# Nanobody design against a Hymenobacter carboxypeptidase-like regulatory domain-containing protein

The site on this Hymenobacter protein posed a mixed chemical problem: aromatic rings, prolines and aliphatic side chains lay among acidic residues and loop backbone groups. A binder had to cover the nonpolar surface without burying polar atoms unpaired. All structures and binding outcomes here came from computational prediction, not from measurement.

Target sequence: MSPSMSQMNTFLLLLALVLSLGTAHGQPTRILTGRLLDDRLEVVPRANIYARDTILIGTTDLEGYFKLDVPVTTTTLHFTAIGYEVTTLKLSRECVNLEVLLLLASTHDFMSVRRVNRQEFKRFKHLPQLYQQAYEKGLFKSRAPCASPFFTNWVPRPANR

Starting nanobody: QVQLVESGGGLVQPGGRLRLSCAASGFDFMFANMQWYRQSPGTERELVAAISSNGGRTDYGDSVKGRFTISRDNAKTTVYLEMNSLKPEDTATYYCSAKFLTTLYWGRGTQVTVSS

A model of the two together, with the target as the first chain:
Amino acid sequence: MSPSMSQMNTFLLLLALVLSLGTAHGQPTRILTGRLLDDRLEVVPRANIYARDTILIGTTDLEGYFKLDVPVTTTTLHFTAIGYEVTTLKLSRECVNLEVLLLLASTHDFMSVRRVNRQEFKRFKHLPQLYQQAYEKGLFKSRAPCASPFFTNWVPRPANR
Amino acid sequence: QVQLVESGGGLVQPGGRLRLSCAASGFDFMFANMQWYRQSPGTERELVAAISSNGGRTDYGDSVKGRFTISRDNAKTTVYLEMNSLKPEDTATYYCSAKFLTTLYWGRGTQVTVSS
């Protein structure tokens, strides 16, 4: 005995509903949480958080904490606040608690782009010591970040050609 | 979508002045570093001037120091280049550039021609 037309129609309607729900909201996501401090180990409230595009995806609260619900394909986050250099993280799949440092914008007035970039890179290279200090003060839960920060120049050189 | 629109270029005599403007949209301008580059035919694009997001740091190419001034107006999301004491060697296409986060964005450019 073949399935009835009613059973076939019911299955097709349920399948169509599942497909439309999946296509509309089916992208898998994950929760990322963490805290943002500056290089004096002070909280950074209301900092902006961006993924790879120009769209704001979150902010920090008054104690520097944040919670993000992002697609699992998200590989990069950027943290900004007035008076600070951008901090950029490369995410891994295993890292869900993000402890982040922002570097105060340099007061190196009258310095060339080259000198500023060199000075900022030196500050970037000292991040491990700041993470250790934040951990020792109980401000961070880990001695080192699980997400990899990486450095970018203040003013990049243009591609020639 | 990010847009950078330059204006204010043109033909000017040696010793003259021009003011370039770059209207920006599509990103959070207050967190972007802004630059002016220029390029003459057959040469590489070179940095003319740069200004940090908060306006506290500026830098200039050696050939324009003392003659050009970069500034920004965050309320108007606009960056400016005041060009004084213009020389024929300043003839080039001038490009507005923005670094927002890790990405460098470019305008279409405006022509500046300095000749008698």
């Amino acid at each position: 005995m073949s399935p009835s037309m009613s059973q076939m129609n019911t299955f097709l309607l349920l399948l169509a509903l599942v497909l439309s729900l999946g296509t509309a909201h089916g992208q898998p996501t994950r929760i990322l949480t963490g805290r943002l401090l500056d290089d004096r180990l002070e909280v950074v409230p209301r900092a902006n958080i961006y993924a790879r595009d120009t769209i704001l995806i979150g902010t920090t609260d008054l104690e520097g904490y944040f919670k993000l619900d992002v697609p699992v394909t998200t590989t990069t986050l950027h943290f900004t606040a007035i008076g600070y250099e951008v901090t950029t993280l490369k995410l891994s799949r295993e890292c869900v608690n993000l402890e982040v440092l922002l570097l105060l914008a340099s007061t190196h007035d009258f310095m060339s782009v080259r000198r500023v970039n060199r000075q900022e890179f030196k500050r970037f290279k000292h991040l491990p010591q700041l993470y250790q200090q934040a951990y020792e003060k109980g401000l961070f839960k880990s001695r080192a970040p699980c997400a990899s920060p990486f450095f970018t120049n203040w003013v990049p050189r243009p591609a020639n050609r | 979508q990010v847009q950078l629109v330059e204006s204010g270029g043109g033909l000017v005599q040696p010793g003259g002045r021009l003011r370039l403007s770059c209207a920006a949209s599509g990103f959070d301008f207050m967190f972007a570093n802004m630059q002016w580059y220029r390029q003459s035919p057959g040469t590489e694009r070179e940095l003319v001037a740069a200004i940090s997001s908060n306006g506290g740091r500026t830098d200039y190419g050696d050939s324009v120091k003392g003659r050009f001034t970069i500034s920004r107006d965050n309320a108007k999301t606009t960056v400016y280049l005041e060009m004084n004491s213009l020389k024929p060697e300043d003839t080039a296409t001038y490009y507005c550039s923005a670094k927002f986060l890790t990405t460098l964005y470019w305008g279409r450019g405006t022509q500046v021609t300095v000749s008698s």

Residues are numbered sequentially along each chain, not by an antibody scheme. Each variant altered the nanobody and was compared with the current lead, initially the starting design.

## Asp59Ser

Asp59Ser in CDR2 was predicted to strengthen binding. Aspartate had rested against the target's Ser112 and Val113, hydrogen bonding to the Val113 backbone. Serine kept that bond, added one to the Met111 backbone and touched Trp154. A small, neutral hydroxyl probably suited this stretch better because it can both donate and accept hydrogen bonds. The variant became the current lead.

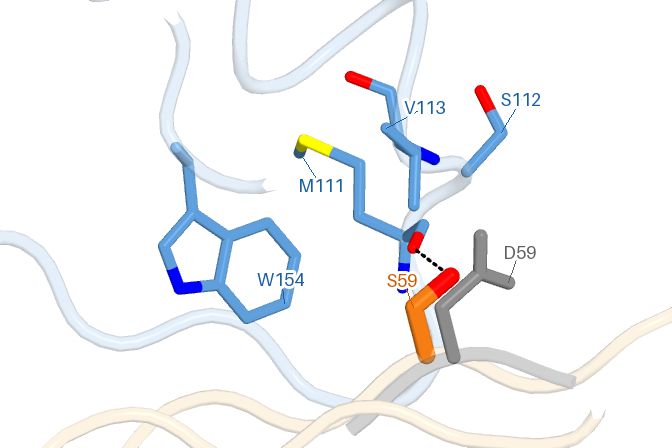
Asp59Ser beside target Met111, Ser112, Val113 and Trp154, with the old side chain gray, the new one orange and target residues blue. Here and below, any dashes link polar atoms that lie close in one sampled model; the text goes by what most predictions agree on, which may be fewer bonds.

## Asp28Leu

The calculation strongly disfavored Asp28Leu in CDR1. Aspartate had hydrogen bonded to the target's Tyr50, whereas leucine only lay against it. The binder's Phe100 and Thr102 also lost contact with target Asp53 and Thr88, respectively. A polar group may suit this spot better, or the change may have unsettled the neighboring loop.

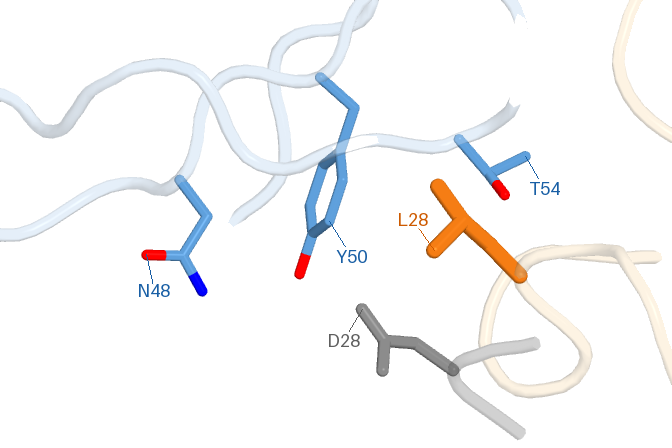
Asp28Leu with target Asn48, Tyr50 and Thr54.

## Phe31Val

Phe31Val, also in CDR1, gave a predicted gain and was carried forward. Valine covered the same target residues as phenylalanine, Thr80, Ala81 and Ile82, suggesting that a compact nonpolar group was enough for this patch. The binder's Arg57 gained contact with target Ser106. The bond from binder Asp28 to target Tyr50 disappeared, so that bond alone was unlikely to explain the previous result.

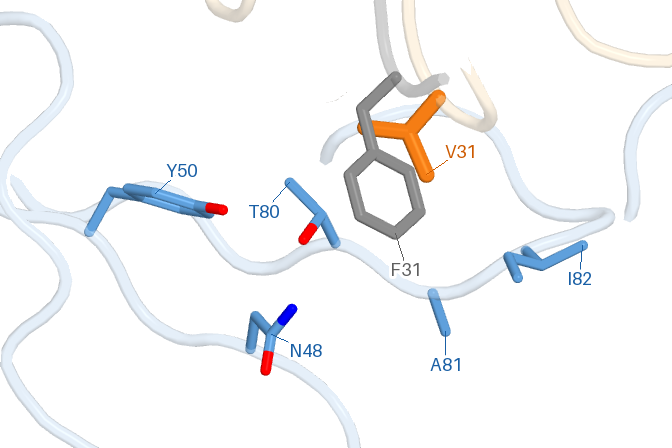
Phe31Val with target Asn48, Tyr50, Thr80, Ala81 and Ile82.

## Asn54Arg

The Asn54Arg variant was expected to be a weaker binder. This CDR2 side chain left the target's Ala105 for Ile82 and Gly83, where its positive charge found no salt bridge and was probably poorly accommodated.

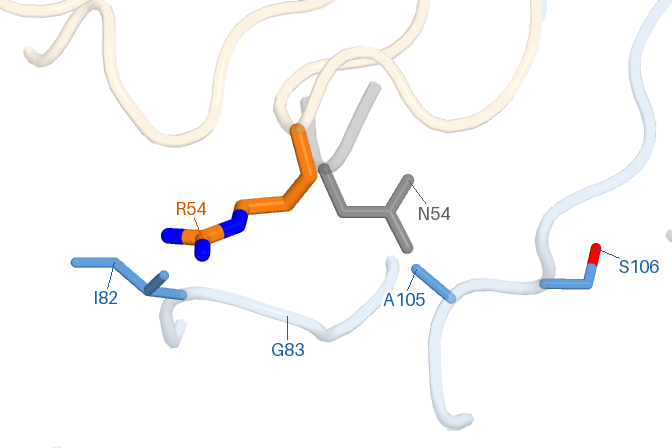
Asn54Arg with target Ile82, Gly83, Ala105 and Ser106.

## Ala50Lys

Ala50Lys in CDR2 was predicted to be highly damaging. Alanine had sat against the target's Trp154. Lysine kept that contact, reached Phe110 and hydrogen bonded to the Ser106 backbone, but the whole nanobody shifted. Despite new contacts elsewhere, binder Met30 and Val31 left target Ile82, and binder Asn33 left Trp154. The original pose apparently had no room for a long, charged side chain here.

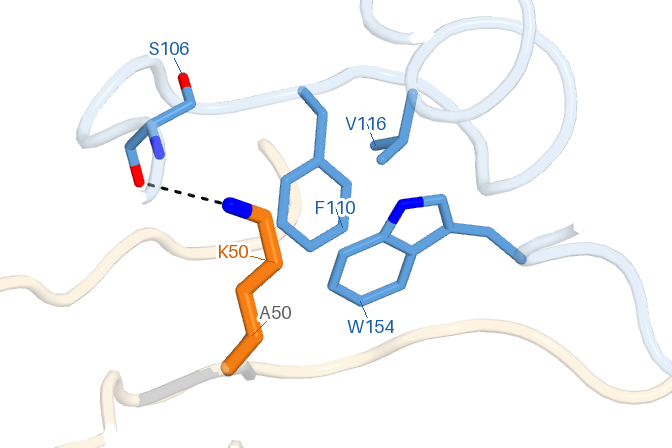
Ala50Lys with target Ser106, Phe110, Val116 and Trp154, the old binder superimposed on the new pose.

## Phe100Ser

A large predicted loss followed Phe100Ser in CDR3. The ring had lain against the target's Tyr50 and Thr54, while serine merely grazed Asp53. New hydrogen bonds from binder Asp28 and the Thr103 backbone evidently could not make up for the missing nonpolar surface, and binder Val31 lost target Ile82.

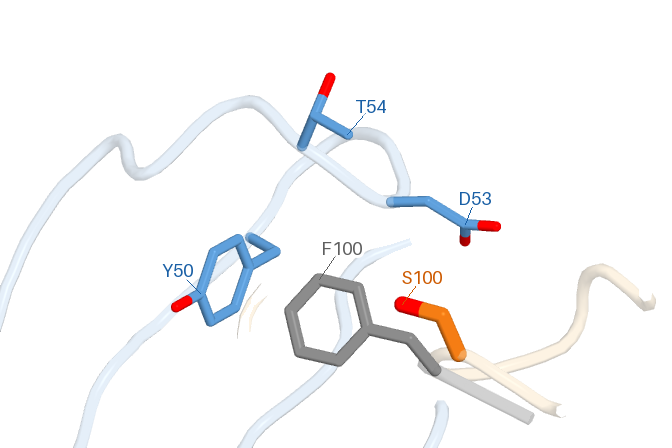
Phe100Ser with target Tyr50, Asp53 and Thr54.

## Ser52Ile

Ser52Ile in CDR2 was predicted to be tolerated. Like serine, isoleucine touched the target's Trp154, and it also reached Ala105. The added nonpolar contact brought no clear benefit, so serine stayed.

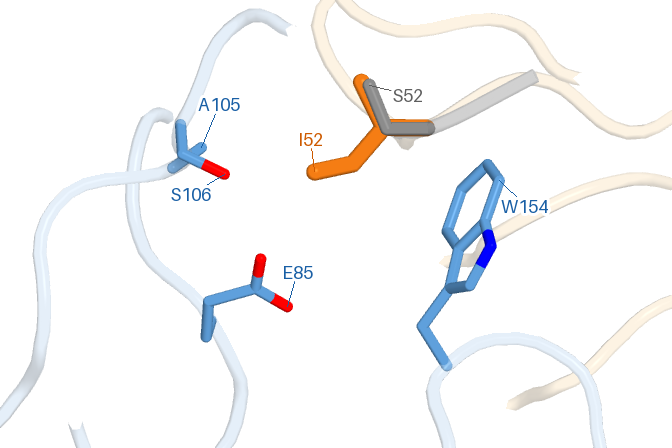
Ser52Ile with target Glu85, Ala105, Ser106 and Trp154.

## Lys99Arg

Lys99Arg in CDR3 left predicted binding about the same and was not kept. Lysine had hydrogen bonded to the target's Thr152 and Asn153 backbone while lying along Pro156. Arginine retained all but the Thr152 bond. New bonds from binder Thr58 to the backbone of target His108 and Phe110 may have offset that loss.

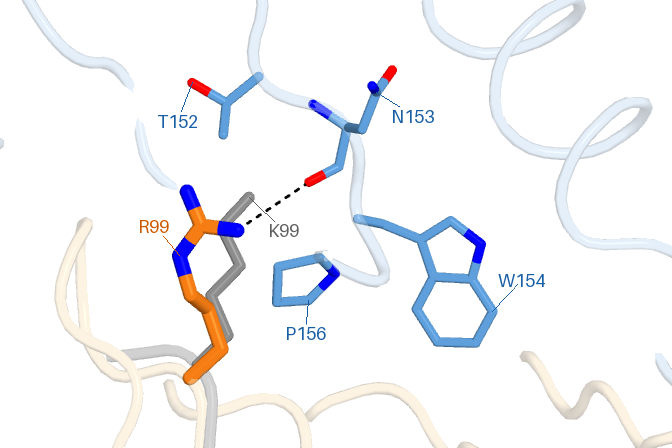
Lys99Arg with target Thr152, Asn153, Trp154 and Pro156.

## Asn33Phe

Asn33Phe in CDR1 was predicted to weaken binding sharply. Both side chains contacted the target's Trp154, so the contacts did not explain the drop. The larger ring may have crowded the tryptophan.

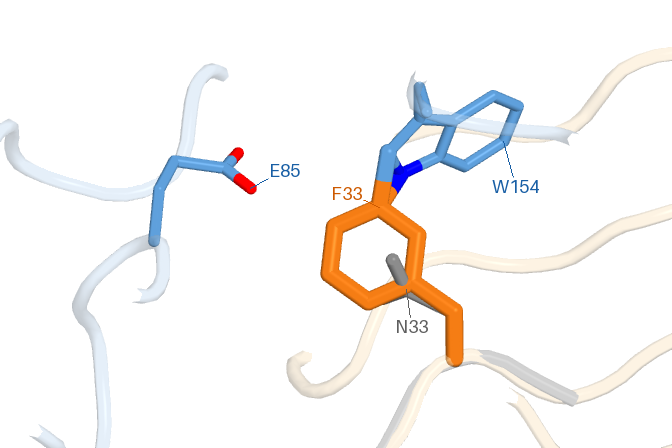
Asn33Phe with target Glu85 and Trp154.

## Lys99Leu

The calculation was indifferent to Lys99Leu, and lysine remained. Leucine gave up lysine's hydrogen bonds but lay against the target's Trp154 and Pro156, while binder Thr58 again bonded to the target's Phe110 backbone. Charge therefore seemed dispensable here, and contact with the proline was common to every residue tried.

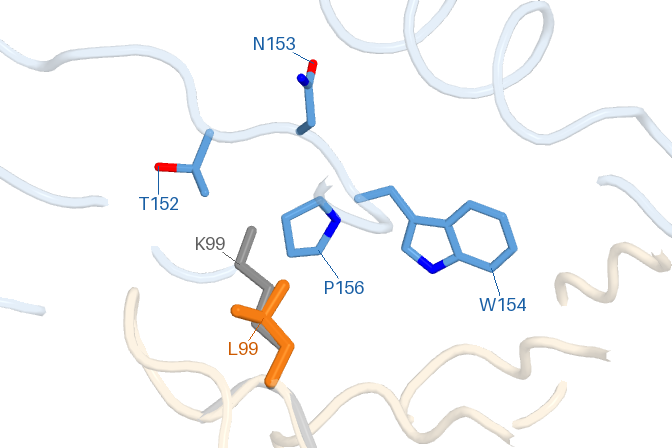
Lys99Leu with target Thr152, Asn153, Trp154 and Pro156.

## Thr58Val

Thr58Val in CDR2 was favored by the calculation and joined the current lead. Threonine had only brushed the target's Asp109, Phe110, Met111 and Trp154, and valine brushed all but Asp109. Such light contacts did not explain the gain, although a methyl in place of a hydroxyl might suit these largely nonpolar neighbors.

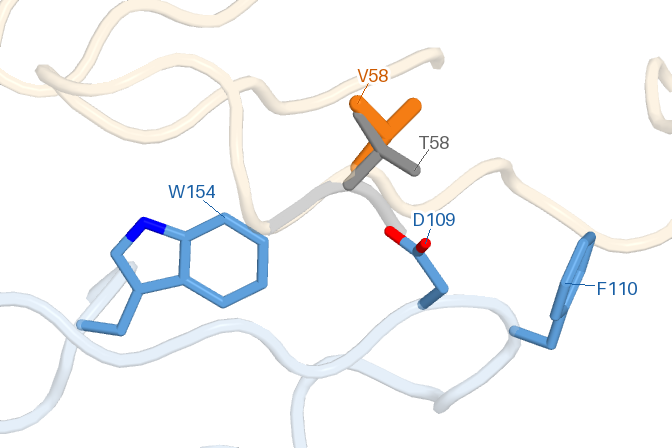
Thr58Val with target Asp109, Phe110 and Trp154.

## Gln35Met

Gln35Met at the end of CDR1 was predicted to be neutral and was not adopted. Methionine met the target's Val155 as glutamine had, suggesting that the amide mattered little. Binder Asn33 traded its packing with target Trp154 for a hydrogen bond to that residue's backbone.

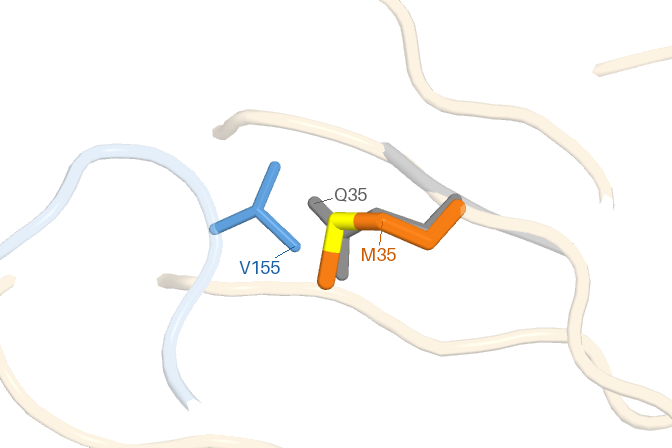
Gln35Met with target Val155.

## Ser52Thr

Ser52Thr was predicted to weaken binding. Threonine still touched the target's Trp154, but binder Arg57 lost its salt bridge to target Glu85, and binder Val31 and Asn54 left target Ala81 and Ala105. Because the larger, similarly branched isoleucine had been tolerated in an earlier lead, these indirect losses were a likelier cause than bulk alone.

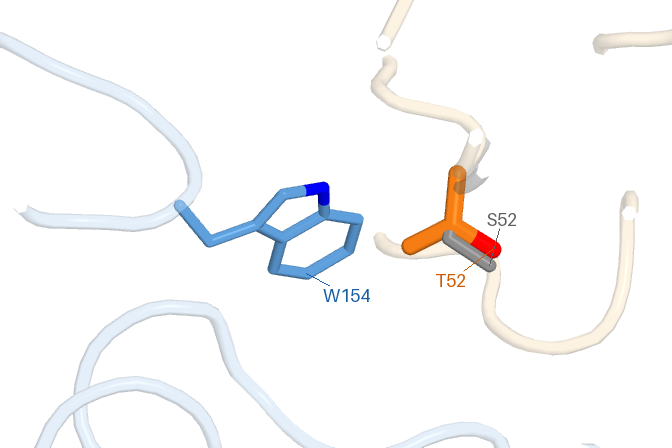
Ser52Thr with target Trp154.

## Phe100Ser with Val58 present

Repeated on the updated lead, Phe100Ser was again strongly disfavored by the calculation. Serine once more gave up the target's Tyr50 and Thr54 for a faint contact with Asp53. Binder Leu47 and Leu101 gained contacts, apparently too little to replace the ring.

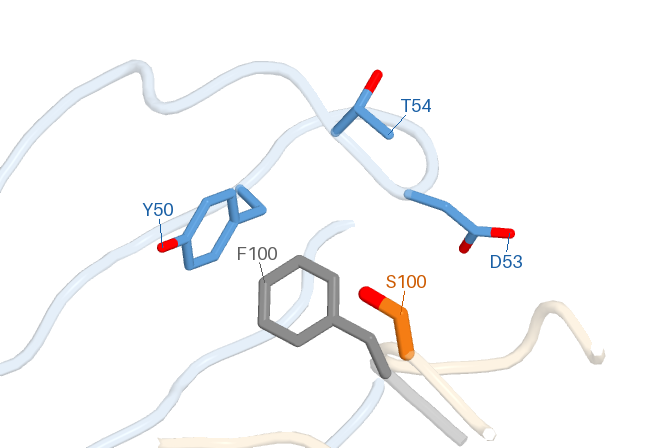
Phe100Ser with target Tyr50, Asp53 and Thr54.

## Phe100Leu

The Phe100Leu variant was expected to be a much weaker binder. Leucine settled against the target's Asp53 instead of Tyr50 and Thr54, and binder Val31 lost target Ala81 and Ile82, despite new hydrogen bonds elsewhere. Together with the serine results, this suggested that the position needed the shape or reach of an aromatic ring, beyond hydrophobicity alone.

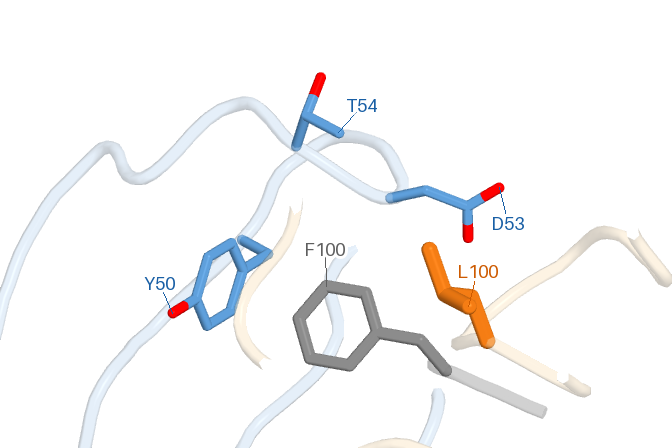
Phe100Leu with target Tyr50, Asp53 and Thr54.

## The resulting design

The best design carried Phe31Val/Thr58Val/Asp59Ser. It had a confidently modelled interface and was expected to be a far stronger binder than the starting nanobody.

Final sequence: QVQLVESGGGLVQPGGRLRLSCAASGFDFMVANMQWYRQSPGTERELVAAISSNGGRVSYGDSVKGRFTISRDNAKTTVYLEMNSLKPEDTATYYCSAKFLTTLYWGRGTQVTVSS

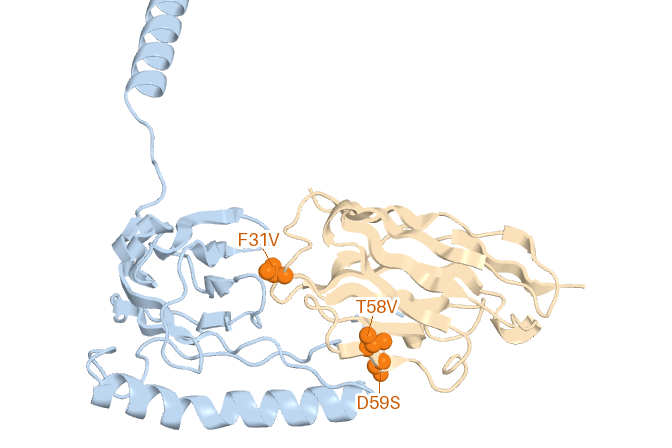
The final complex, with the target pale blue, the binder pale orange and side chains that differ from the start as orange spheres.

## What this target wants from a binder

The predictions favored an aromatic ring at binder position 100 against target Tyr50 and Thr54, and a compact nonpolar residue at 31 over target Thr80, Ala81 and Ile82. Around target Trp154, they favored small binder residues: Asn33, Ala50 and Ser59, the last also bonding to the target's backbone. Valine was preferred at 58, while positions 35 and 99 accepted polar or nonpolar side chains.

Other modelled contacts were never tested directly. Binder Arg57 paired with target Glu85 and Glu120, Leu101 and Thr102 met target His78, and framework Tyr37 and Trp106 covered target Pro158.

The predictions argued against removing the ring at binder position 100, placing large side chains at 33 or 50, and using leucine at 28, threonine at 52 or arginine at 54.